The target is the muconolactone isomerase domain-containing protein from Actinomycetes.

Target sequence: MADFLVTIDTTGVIALPVDTRVDVIDRERAAGLALIEAGTLKRIWRLPGEKGNVGIWSARDADELHDVLQSLPIFPYARFEVRALATHPLISGDYNFARA

Starting antibody Fv, heavy chain (prefix H:) then light chain (prefix L:), each numbered sequentially from its first residue: VH: EVKLHQSGAELVNPGASVKISCKAPGYNIKIFFMEWVKQRPGHGLEWIGEIIPGVGYINYNEKFKDKATFTADTSSNTAYMQLSSLTSDDSAVYYCAKGDFGYWGQGTTVTVSS VL: DIELTQSPSSMYASLGERVTITCKASQDIHKFINWFQQKPGKSPKTLIYHTDNLEDGVPSRFSGSGSGQDYSLIISSLEFEDMGIYYCLQYFRLPWTFGGGTKLELK

This is the structural model for those sequences.
């Protein structure tokens, strides 16, 4: 499993006609809660002053992450920025660079 | 690989109920929408509704809200659709599909005897 | 509900012929349209998603185009295995709706 930093710009969702926007948001909220419960979406934050969010996502690889993101109701309307994250030695304990 | 495998054909009496299963190995039903579709000759394809089981999200097409009931067993990665109070109008092939309709089950034929 | 009107409802075509199937929506669907092929006794198979994106494993002779209310599926050179029924689907606004289908038969 790998972690990814995903930033989502939801400006395009807000621009939708109201009936469509309500449907998209309702479905997106359900999808997001399911992802949190499953552990796929580990953490998510609002970005102050911006229309969107940033989160830490867990997937086997980029192909699985793409499958999950493209399944989101907001995917056609939102912009996504993805950065892959590697395990840091301070967390893994595989590298002893802190000495007594 | 995503594969959707549905339960077998059903021959049922009017007024009865039937429950169709859709098993989805390689596809986590907890986090993806599962779609249900009806196909009758002369009526084309009709969207029945969708479910994400992990959070209790269900959305029925208003046309089918009194006919179809969606459930799921996330431990067996299986979604279900129950059709109640069956009439001849319910005789059809029923499909499950992944939320973007990229993958479809093989279909389940339901025949309501007269 | 958004209605999708497919044309023609059926047609005959020869091998190698260019085939065009159209789908007209009752309102702007903003390119949220998929195309499916259904062969006799089989489930639908996605050919094109989001107007013009070819699904993996689908031959390059299939293509899609359109915007607004007007969309097309094009088979550049008809092959024997292309016979069947073709459907469009809009997924812009709930409930999702399908076109009535186009039966494609070999002349």
């Amino acid at each position: 499993m790998a972690d990814f930093l995903v930033t989502i710009d939801t400006t395009g969702v807000i621009a939708l006609p109201v009936d469509t926007r309500v449907d998209v948001i309702d479905r997106e909220r359900a999808a997001g809660l399911a992802l949190i419960e499953a552990g796929t979406l580990k953490r998510i934050w609002r970005l102050p002053g911006e229309k969107g969010n940033v989160g830490i996502w867990s997937a086997r690889d980029a192909d699985e992450l793409h499958d999950v993101l493209q399944s989101l109701p907001i995917f056609p309307y939102a912009r996504f920025e993805v950065r892959a994250l590697a395990t840091h030695p301070l967390i893994s304990g595989d590298y002893n660079f802190a000495r007594a | 690989e995503v594969k959707l495998h549905q339960s077998g054909a059903e021959l049922v009496n009017p007024g009865a109920s039937v429950k169709i299963s859709c098993k989805a190995p390689g596809y986590n039903i907890k986090i993806f929408f599962m779609e249900w579709v009806k196909q009758r000759p002369g009526h084309g394809l009709e969207w029945i509704g969708e479910i994400i089981p992990g959070v209790g999200y269900i959305n029925y097409n208003e046309k089918f809200k009194d006919k179809a009931t969606f459930t799921a067993d996330t431990s067996s990665n299986t979604a279900y659709m129950q059709l109640s109070s069956l009439t001849s109008d319910d005789s059809a092939v029923y499909y499950c599909a992944k939320g973007d309709f990229g993958y479809w089950g093989q279909g389940t034929t339901v025949t309501v005897s007269s | 509900d958004i209605e999708l009107t497919q044309s023609p409802s059926s047609m005959y075509a020869s091998l190698g012929e260019r085939v065009t199937i159209t789908c007209k929506a009752s309102q702007d669907i903003h390119k949220f349209i998929n195309w499916f092929q259904q062969k006799p006794g089989k489930s639908p198979k996605t050919l094109i998603y989001h107007t013009d994106n070819l699904e993996d494993g689908v031959p390059s002779r299939f293509s899609g185009s359109g915007s607004g209310q007007d969309y097309s599926l094009i088979i550049s050179s008809l092959e024997f295995e292309d016979m069947g029924i073709y459907y469009c689907l809009q997924y812009f606004r709930l409930p999702w709706t399908f076109g009535g289908g186009t039966k494609l038969e070999l002349k």

Every structure and every binding change described here is computed by a structure prediction model, and none has been measured in the lab.

## Mutant 1: H:Phe33 and L:Phe92

This mutant combines H:p.Phe33Tyr, in CDR-H1, with L:p.Phe92Trp, in CDR-L3. In the template, which is the starting antibody, H:Phe33 lies against target Arg27, Ala31 and Pro73, while L:Phe92 rests on target Thr20.

For the H:p.Phe33Tyr and L:p.Phe92Trp variant, binding to the target probably deteriorates, and by a large margin. The template stays as it is.

The model no longer places either new side chain with confidence, so there are no new contacts to read. Tyr adds a polar hydroxyl and Trp adds bulk, and either could disturb a close fit. The pair cannot show which matters more.

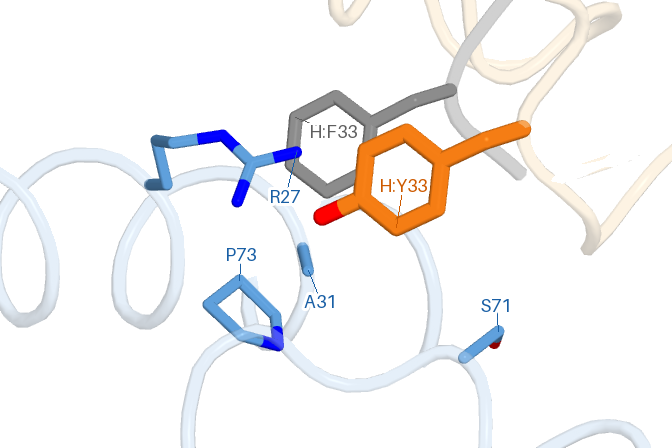
Close-up of H:p.Phe33Tyr, with target Arg27, Ala31, Ser71 and Pro73 in blue, the old side chain in gray and the new one in orange. Here and below, any dashes link polar atoms that lie close in one sampled model; a bond that most other predictions lack is treated as absent in the text.

## Mutant 2: H:Tyr57

H:p.Tyr57Phe removes one hydroxyl group from a CDR-H2 residue. The old Tyr packs against target Ala30.

Following H:p.Tyr57Phe, the modelled antibody–target complex shows essentially unchanged binding, so the template is kept.

The new Phe touches target Asp26 and Arg27 as well as Ala30. Nearby, H:Glu35 gains a salt bridge with target Arg27, H:Ile52 reaches target Ala34 and L:Phe92 reaches target Pro17, while H:Phe33 lets go of target Ala31. The hydroxyl is probably not doing important work here, since losing it costs nothing in the prediction.

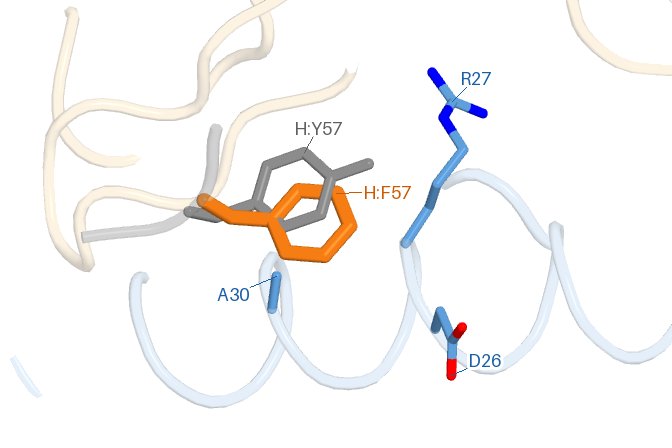
Close-up of H:p.Tyr57Phe beside target Asp26, Arg27 and Ala30.

## Mutant 3: L:Phe32

L:p.Phe32Val swaps a large aromatic ring in CDR-L1 for a small branched side chain. In the template, L:Phe32 packs against target Pro76 and Tyr77.

The predicted binding call for L:p.Phe32Val against the target is a gain, and a large one. This mutant becomes the template.

Val still packs on both Pro76 and Tyr77. Around it, L:His50 now meets target Pro76, L:Phe92 meets target Leu16, and H:Glu35 forms a salt bridge with target Arg27. A likely reason is size: the smaller side chain keeps its own greasy contacts and may leave its neighbors room to settle closer.

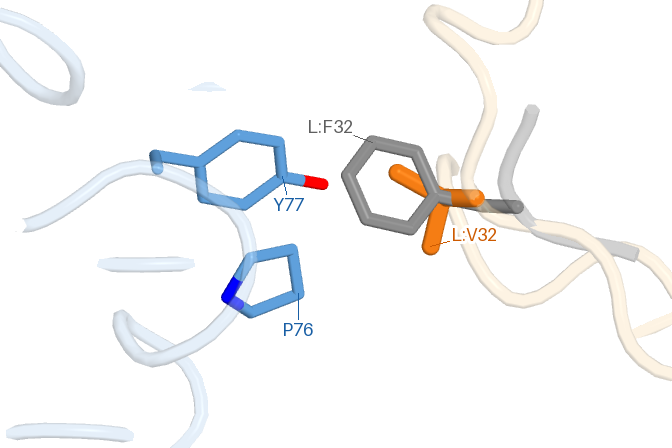
Close-up of L:p.Phe32Val beside target Pro76 and Tyr77.

## Mutant 4: H:Phe32

H:p.Phe32Glu puts a negative charge in CDR-H1 where there was an aromatic ring. The template's H:Phe32 packs on target Asp67, Val68 and Ser71.

H:p.Phe32Glu appears to impair binding to the target in the model, and the template is unchanged.

Glu makes no lasting contact with the target, and the nearby salt bridge between H:Lys98 and target Asp67 disappears as well. The charge offers a plausible explanation: an acidic side chain should be repelled by Asp67 and gains nothing from Val68.

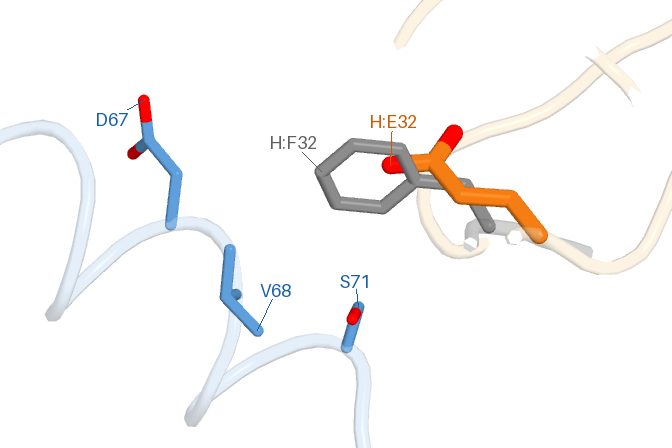
Close-up of H:p.Phe32Glu beside target Asp67, Val68 and Ser71.

## Mutant 5: H:Gly99 and L:Val32

This mutant joins H:p.Gly99Ile, in CDR-H3, to L:p.Val32Leu, in CDR-L1. H:Gly99 has no steady contact with the target. L:Val32 packs on target Pro76 and Tyr77.

For the H:p.Gly99Ile and L:p.Val32Leu variant, binding to the target probably deteriorates. The template holds.

L:Leu32 still covers Pro76 and Tyr77, and H:Ile99 touches nothing steadily. The changes are around them: H:Phe101 picks up target Gln70 and Ser71, but H:Lys98 loses its salt bridge with target Asp67, L:His50 leaves target Pro76 and L:Phe92 leaves target Leu16. The added bulk may push neighbors out of place, though the pair does not say which mutation is responsible.

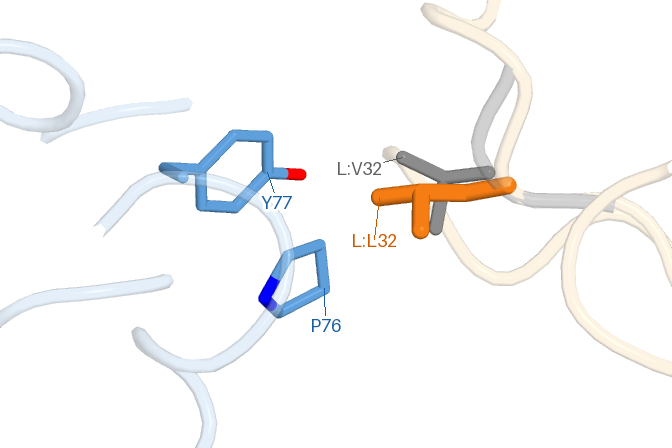
Close-up of L:p.Val32Leu beside target Pro76 and Tyr77.

## Mutant 6: H:Phe33

H:p.Phe33Leu changes the CDR-H1 position from the first mutant, this time alone. The template's Phe packs on target Arg27, Ala31 and Pro73.

Following H:p.Phe33Leu, the modelled complex shows badly impaired binding, and the template is retained.

Leu makes only slight contact with target Arg27, Ser71 and Pro73. It is just as greasy as Phe but lacks the broad, flat ring, so the site probably depends on the aromatic surface and not merely on hydrophobicity.

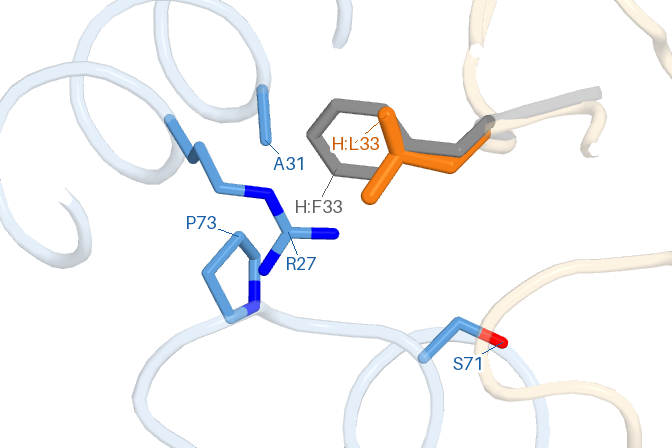
Close-up of H:p.Phe33Leu beside target Arg27, Ala31, Ser71 and Pro73.

## Mutant 7: H:Tyr57 again

H:p.Tyr57Val replaces the CDR-H2 aromatic with a small aliphatic side chain. As before, the old Tyr packs on target Ala30.

The predicted binding call for H:p.Tyr57Val against the target is no change, so the template stays.

Val keeps the contact with Ala30. H:Ile52 adds target Ala34, and the backbone of L:Leu94 hydrogen-bonds to target Asp23, while H:Phe33 gives up target Ala31 and Pro73. These gains and losses may roughly cancel. A small greasy residue seems sufficient to cover an alanine.

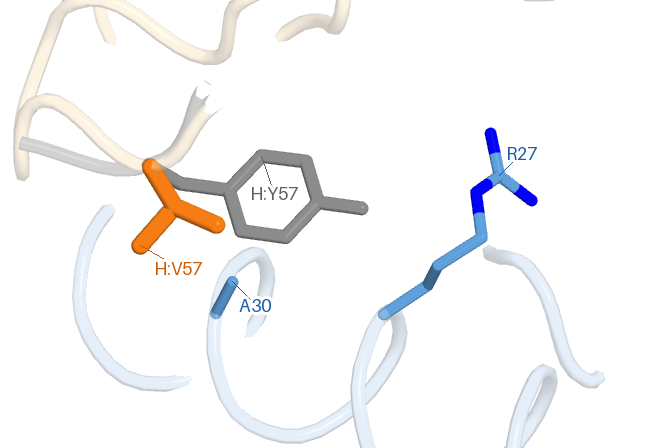
Close-up of H:p.Tyr57Val beside target Arg27 and Ala30.

## Mutant 8: H:Ile31 and H:Phe33

Two CDR-H1 mutations come together here, H:p.Ile31Val and H:p.Phe33Ser. H:Ile31 packs on target Leu35, and H:Phe33 on target Arg27, Ala31 and Pro73.

The H:p.Ile31Val and H:p.Phe33Ser pair appears to impair binding to the target severely, by the model's estimate. The template is not replaced.

Neither new residue is placed with confidence. Ser is small and polar and cannot supply the surface of a Phe ring, which is the likelier problem given what Leu does at the same position. The milder Ile-to-Val change is never tested alone.

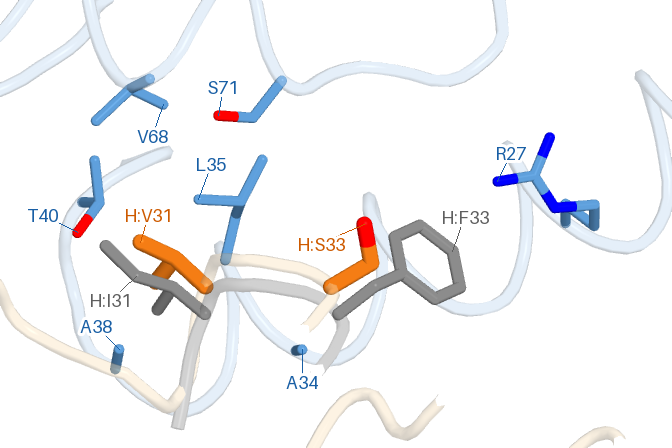
Close-up of H:p.Ile31Val and H:p.Phe33Ser, with target Arg27, Ala34, Leu35, Ala38, Thr40, Val68 and Ser71.

## Mutant 9: H:Tyr57 to isoleucine

H:p.Tyr57Ile tries a slightly larger aliphatic residue than Val in CDR-H2. The Tyr it replaces packs on target Ala30.

For the H:p.Tyr57Ile variant, predicted binding to the target probably persists unchanged, and the template remains.

The contacts shift just as they do with Val: Ala30 stays covered, H:Ile52 gains target Ala34, the L:Leu94 backbone bonds to target Asp23, and H:Phe33 loses target Ala31 and Pro73. The position seems indifferent to the shape of an uncharged, greasy side chain.

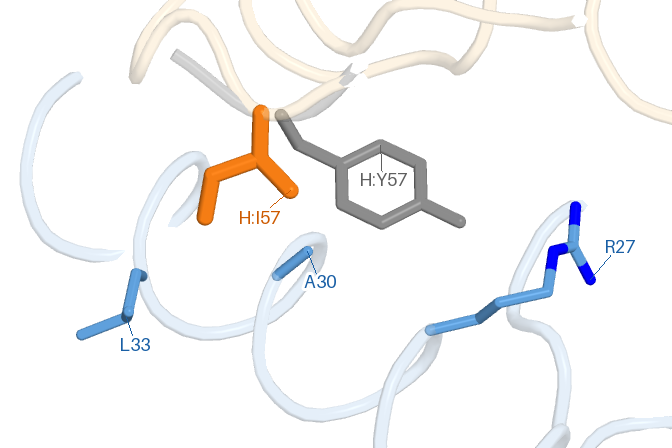
Close-up of H:p.Tyr57Ile beside target Arg27, Ala30 and Leu33.

## Mutant 10: H:Ile52

H:p.Ile52Val trims a single carbon from a CDR-H2 side chain that packs on target Ala30 and Ala31.

Following H:p.Ile52Val, the modelled complex shows unchanged binding. The template is kept.

Val grazes target Ala30 and Ala34. H:Tyr57 now packs on target Arg27, and H:Phe33 loses target Ala31. The change in size is small and the greasy character is preserved, which probably explains the tolerance.

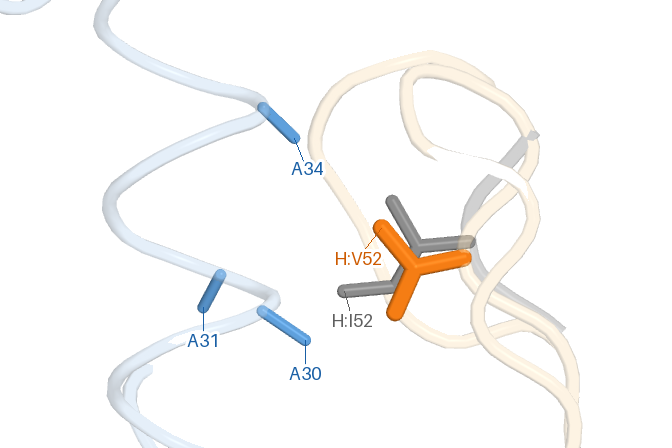
Close-up of H:p.Ile52Val beside target Ala30, Ala31 and Ala34.

## Mutant 11: L:Phe92 and L:Arg93

L:p.Phe92Leu and L:p.Arg93Ser alter neighbors in CDR-L3. In the current template, L:Phe92 packs on target Leu16, Pro17, Thr20 and Tyr77, and L:Arg93 both packs on and forms a salt bridge with target Asp19.

The predicted binding call for L:p.Phe92Leu with L:p.Arg93Ser is a loss, and the template stands.

Leu keeps only Thr20 and Tyr77, and Ser just brushes Thr20. L:Val32 also leaves target Pro76, though H:Tyr57 gains target Arg27. The mutant gives up an aromatic surface and a positive charge facing an acid at the same time. Either loss could explain the result.

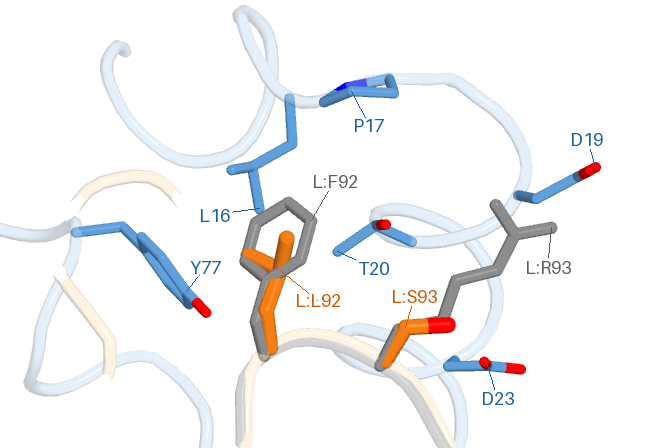
Close-up of L:p.Phe92Leu and L:p.Arg93Ser, with target Leu16, Pro17, Asp19, Thr20, Asp23 and Tyr77.

## Mutant 12: H:Gly54 and H:Lys98

H:p.Gly54Ala, in CDR-H2, is paired with H:p.Lys98Phe, in CDR-H3. H:Gly54 makes only marginal contact with target Glu37, whereas H:Lys98 forms a salt bridge with target Asp67.

The H:p.Gly54Ala and H:p.Lys98Phe pair appears to impair binding to the target in the prediction. The template carries on.

H:Ala54 packs on target Ala34, and H:Tyr57 gains a hydrogen bond to target Asp26 and contact with target Arg27. H:Phe98, however, finds no steady partner, and H:Phe32 leaves Asp67. Losing the positive charge opposite Asp67 is the likelier cost, but the pair does not prove it.

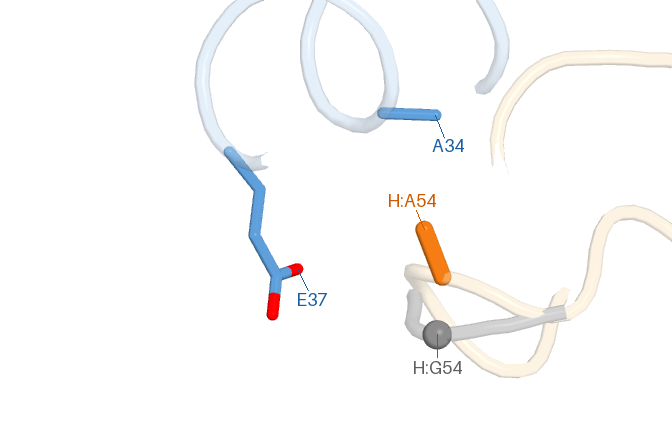
Close-up of H:p.Gly54Ala beside target Ala34 and Glu37.

## Mutant 13: L:His30

L:p.His30Val replaces a polar CDR-L1 residue that has no steady contact with the target.

For the L:p.His30Val variant, predicted binding probably persists unchanged, and the template is not updated.

Val makes no steady contact either. A side chain that does not touch the target before or after the change has little direct influence on binding.

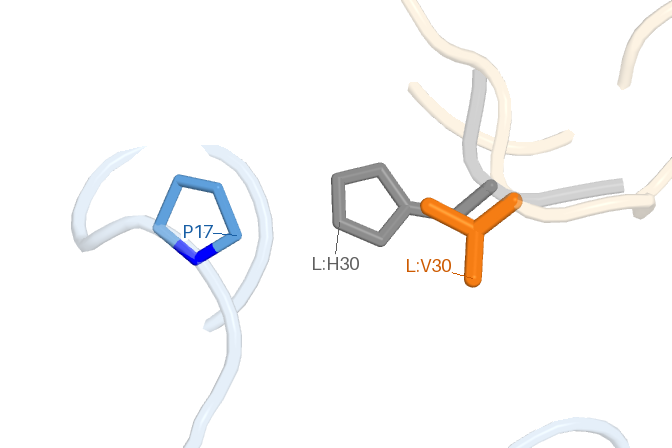
Close-up of L:p.His30Val near target Pro17.

## Mutant 14: L:Val32 and L:Phe92

L:p.Val32Ala shrinks the CDR-L1 residue that packs on target Pro76 and Tyr77. L:p.Phe92Tyr adds a hydroxyl to the CDR-L3 ring that packs on target Leu16, Pro17, Thr20 and Tyr77.

Following L:p.Val32Ala and L:p.Phe92Tyr, the modelled complex shows impaired binding. The template survives.

Ala only skims Tyr77. Tyr gains a hydrogen bond to Thr20 and still packs on Thr20 and Pro17, but loses Leu16 and Tyr77. One new hydrogen bond apparently does not repay the greasy contact lost across the two positions.

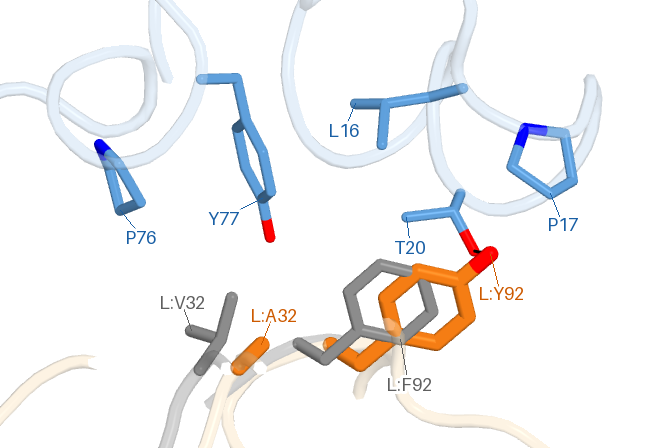
Close-up of L:p.Val32Ala and L:p.Phe92Tyr, with target Leu16, Pro17, Thr20, Pro76 and Tyr77.

## Mutant 15: H:Tyr57 to phenylalanine, in the newer template

H:p.Tyr57Phe returns, now on a template that carries L:Val32. The old Tyr still packs on target Ala30.

The predicted binding call for H:p.Tyr57Phe against the target is again no change, and the template stays.

Phe reaches target Asp26, Arg27 and Ala30, H:Ile52 gains target Ala34, and H:Phe33 loses target Ala31. The hydroxyl looks dispensable in this setting too.

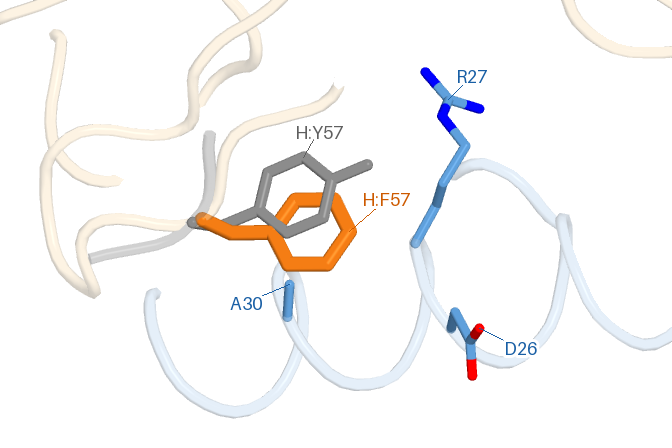
Close-up of H:p.Tyr57Phe in the newer template, beside target Asp26, Arg27 and Ala30.

## Mutant 16: H:Phe32 and H:Tyr57

H:p.Phe32Tyr, in CDR-H1, adds a hydroxyl to a ring that packs on target Asp67, Val68 and Ser71. H:p.Tyr57Lys, in CDR-H2, puts a positive charge where Tyr packs on target Ala30.

The H:p.Phe32Tyr and H:p.Tyr57Lys pair appears to improve binding to the target, according to the model, and becomes the template.

H:Tyr32 keeps Val68 and Ser71. H:Lys57 keeps Ala30 and adds a salt bridge with target Asp26. H:Ile52 trades target Ala30 for Ala34, and H:Phe33 loses target Ala31 and Pro73. The new pairing of opposite charges is the most visible candidate for the gain, but the contribution of H:Tyr32 is not separated from it.

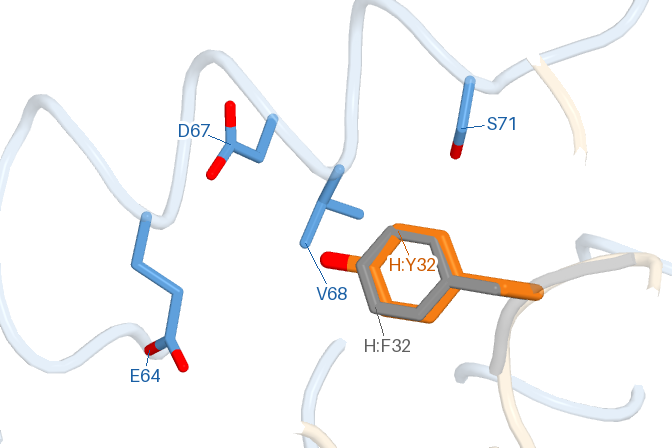
Close-up of H:p.Phe32Tyr beside target Glu64, Asp67, Val68 and Ser71.

## The best design and what this target wants

The last mutant is the best design overall, combining L:Val32, H:Tyr32 and H:Lys57, and its predicted binding is far better than that of the starting antibody.

Final design, heavy chain then light chain: VH: EVKLHQSGAELVNPGASVKISCKAPGYNIKIYFMEWVKQRPGHGLEWIGEIIPGVGKINYNEKFKDKATFTADTSSNTAYMQLSSLTSDDSAVYYCAKGDFGYWGQGTTVTVSS VL: DIELTQSPSSMYASLGERVTITCKASQDIHKVINWFQQKPGKSPKTLIYHTDNLEDGVPSRFSGSGSGQDYSLIISSLEFEDMGIYYCLQYFRLPWTFGGGTKLELK

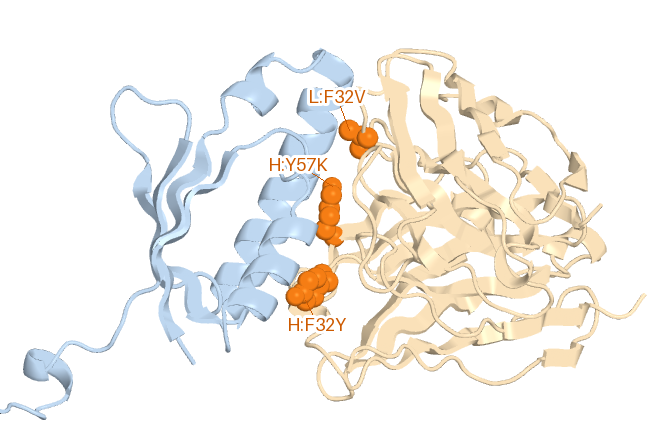
The whole final complex, target in pale blue and antibody in pale orange, with the side chains that differ from the start shown as orange spheres.

The predictions favor a binder that sets greasy and aromatic side chains against the target's helices and nearby loops, and places positive charges opposite its acids.

H:33 is the most demanding position tested. It wants Phe, packed against target Arg27: Leu alone is costly, and Tyr and Ser appear only in pairs that do badly. H:32 favors an uncharged aromatic beside target Val68 and Ser71, and an acid there, close to Asp67, should be avoided.

L:32 wants a modest aliphatic against target Pro76 and Tyr77. Val is clearly favored over Phe, while Leu and Ala are seen only within weaker pairs. L:92 seems best left as Phe, although its alternatives, too, are tested only in combination.

H:57 accepts Phe, Val or Ile over target Ala30 without gain or loss, and Lys, which can also reach Asp26, belongs to the best pair. H:Lys98 facing Asp67 and L:Arg93 near Asp19 and Thr20 look worth keeping, with the same caution about paired mutations. H:52 tolerates Val, and L:30, out of contact, is free to vary.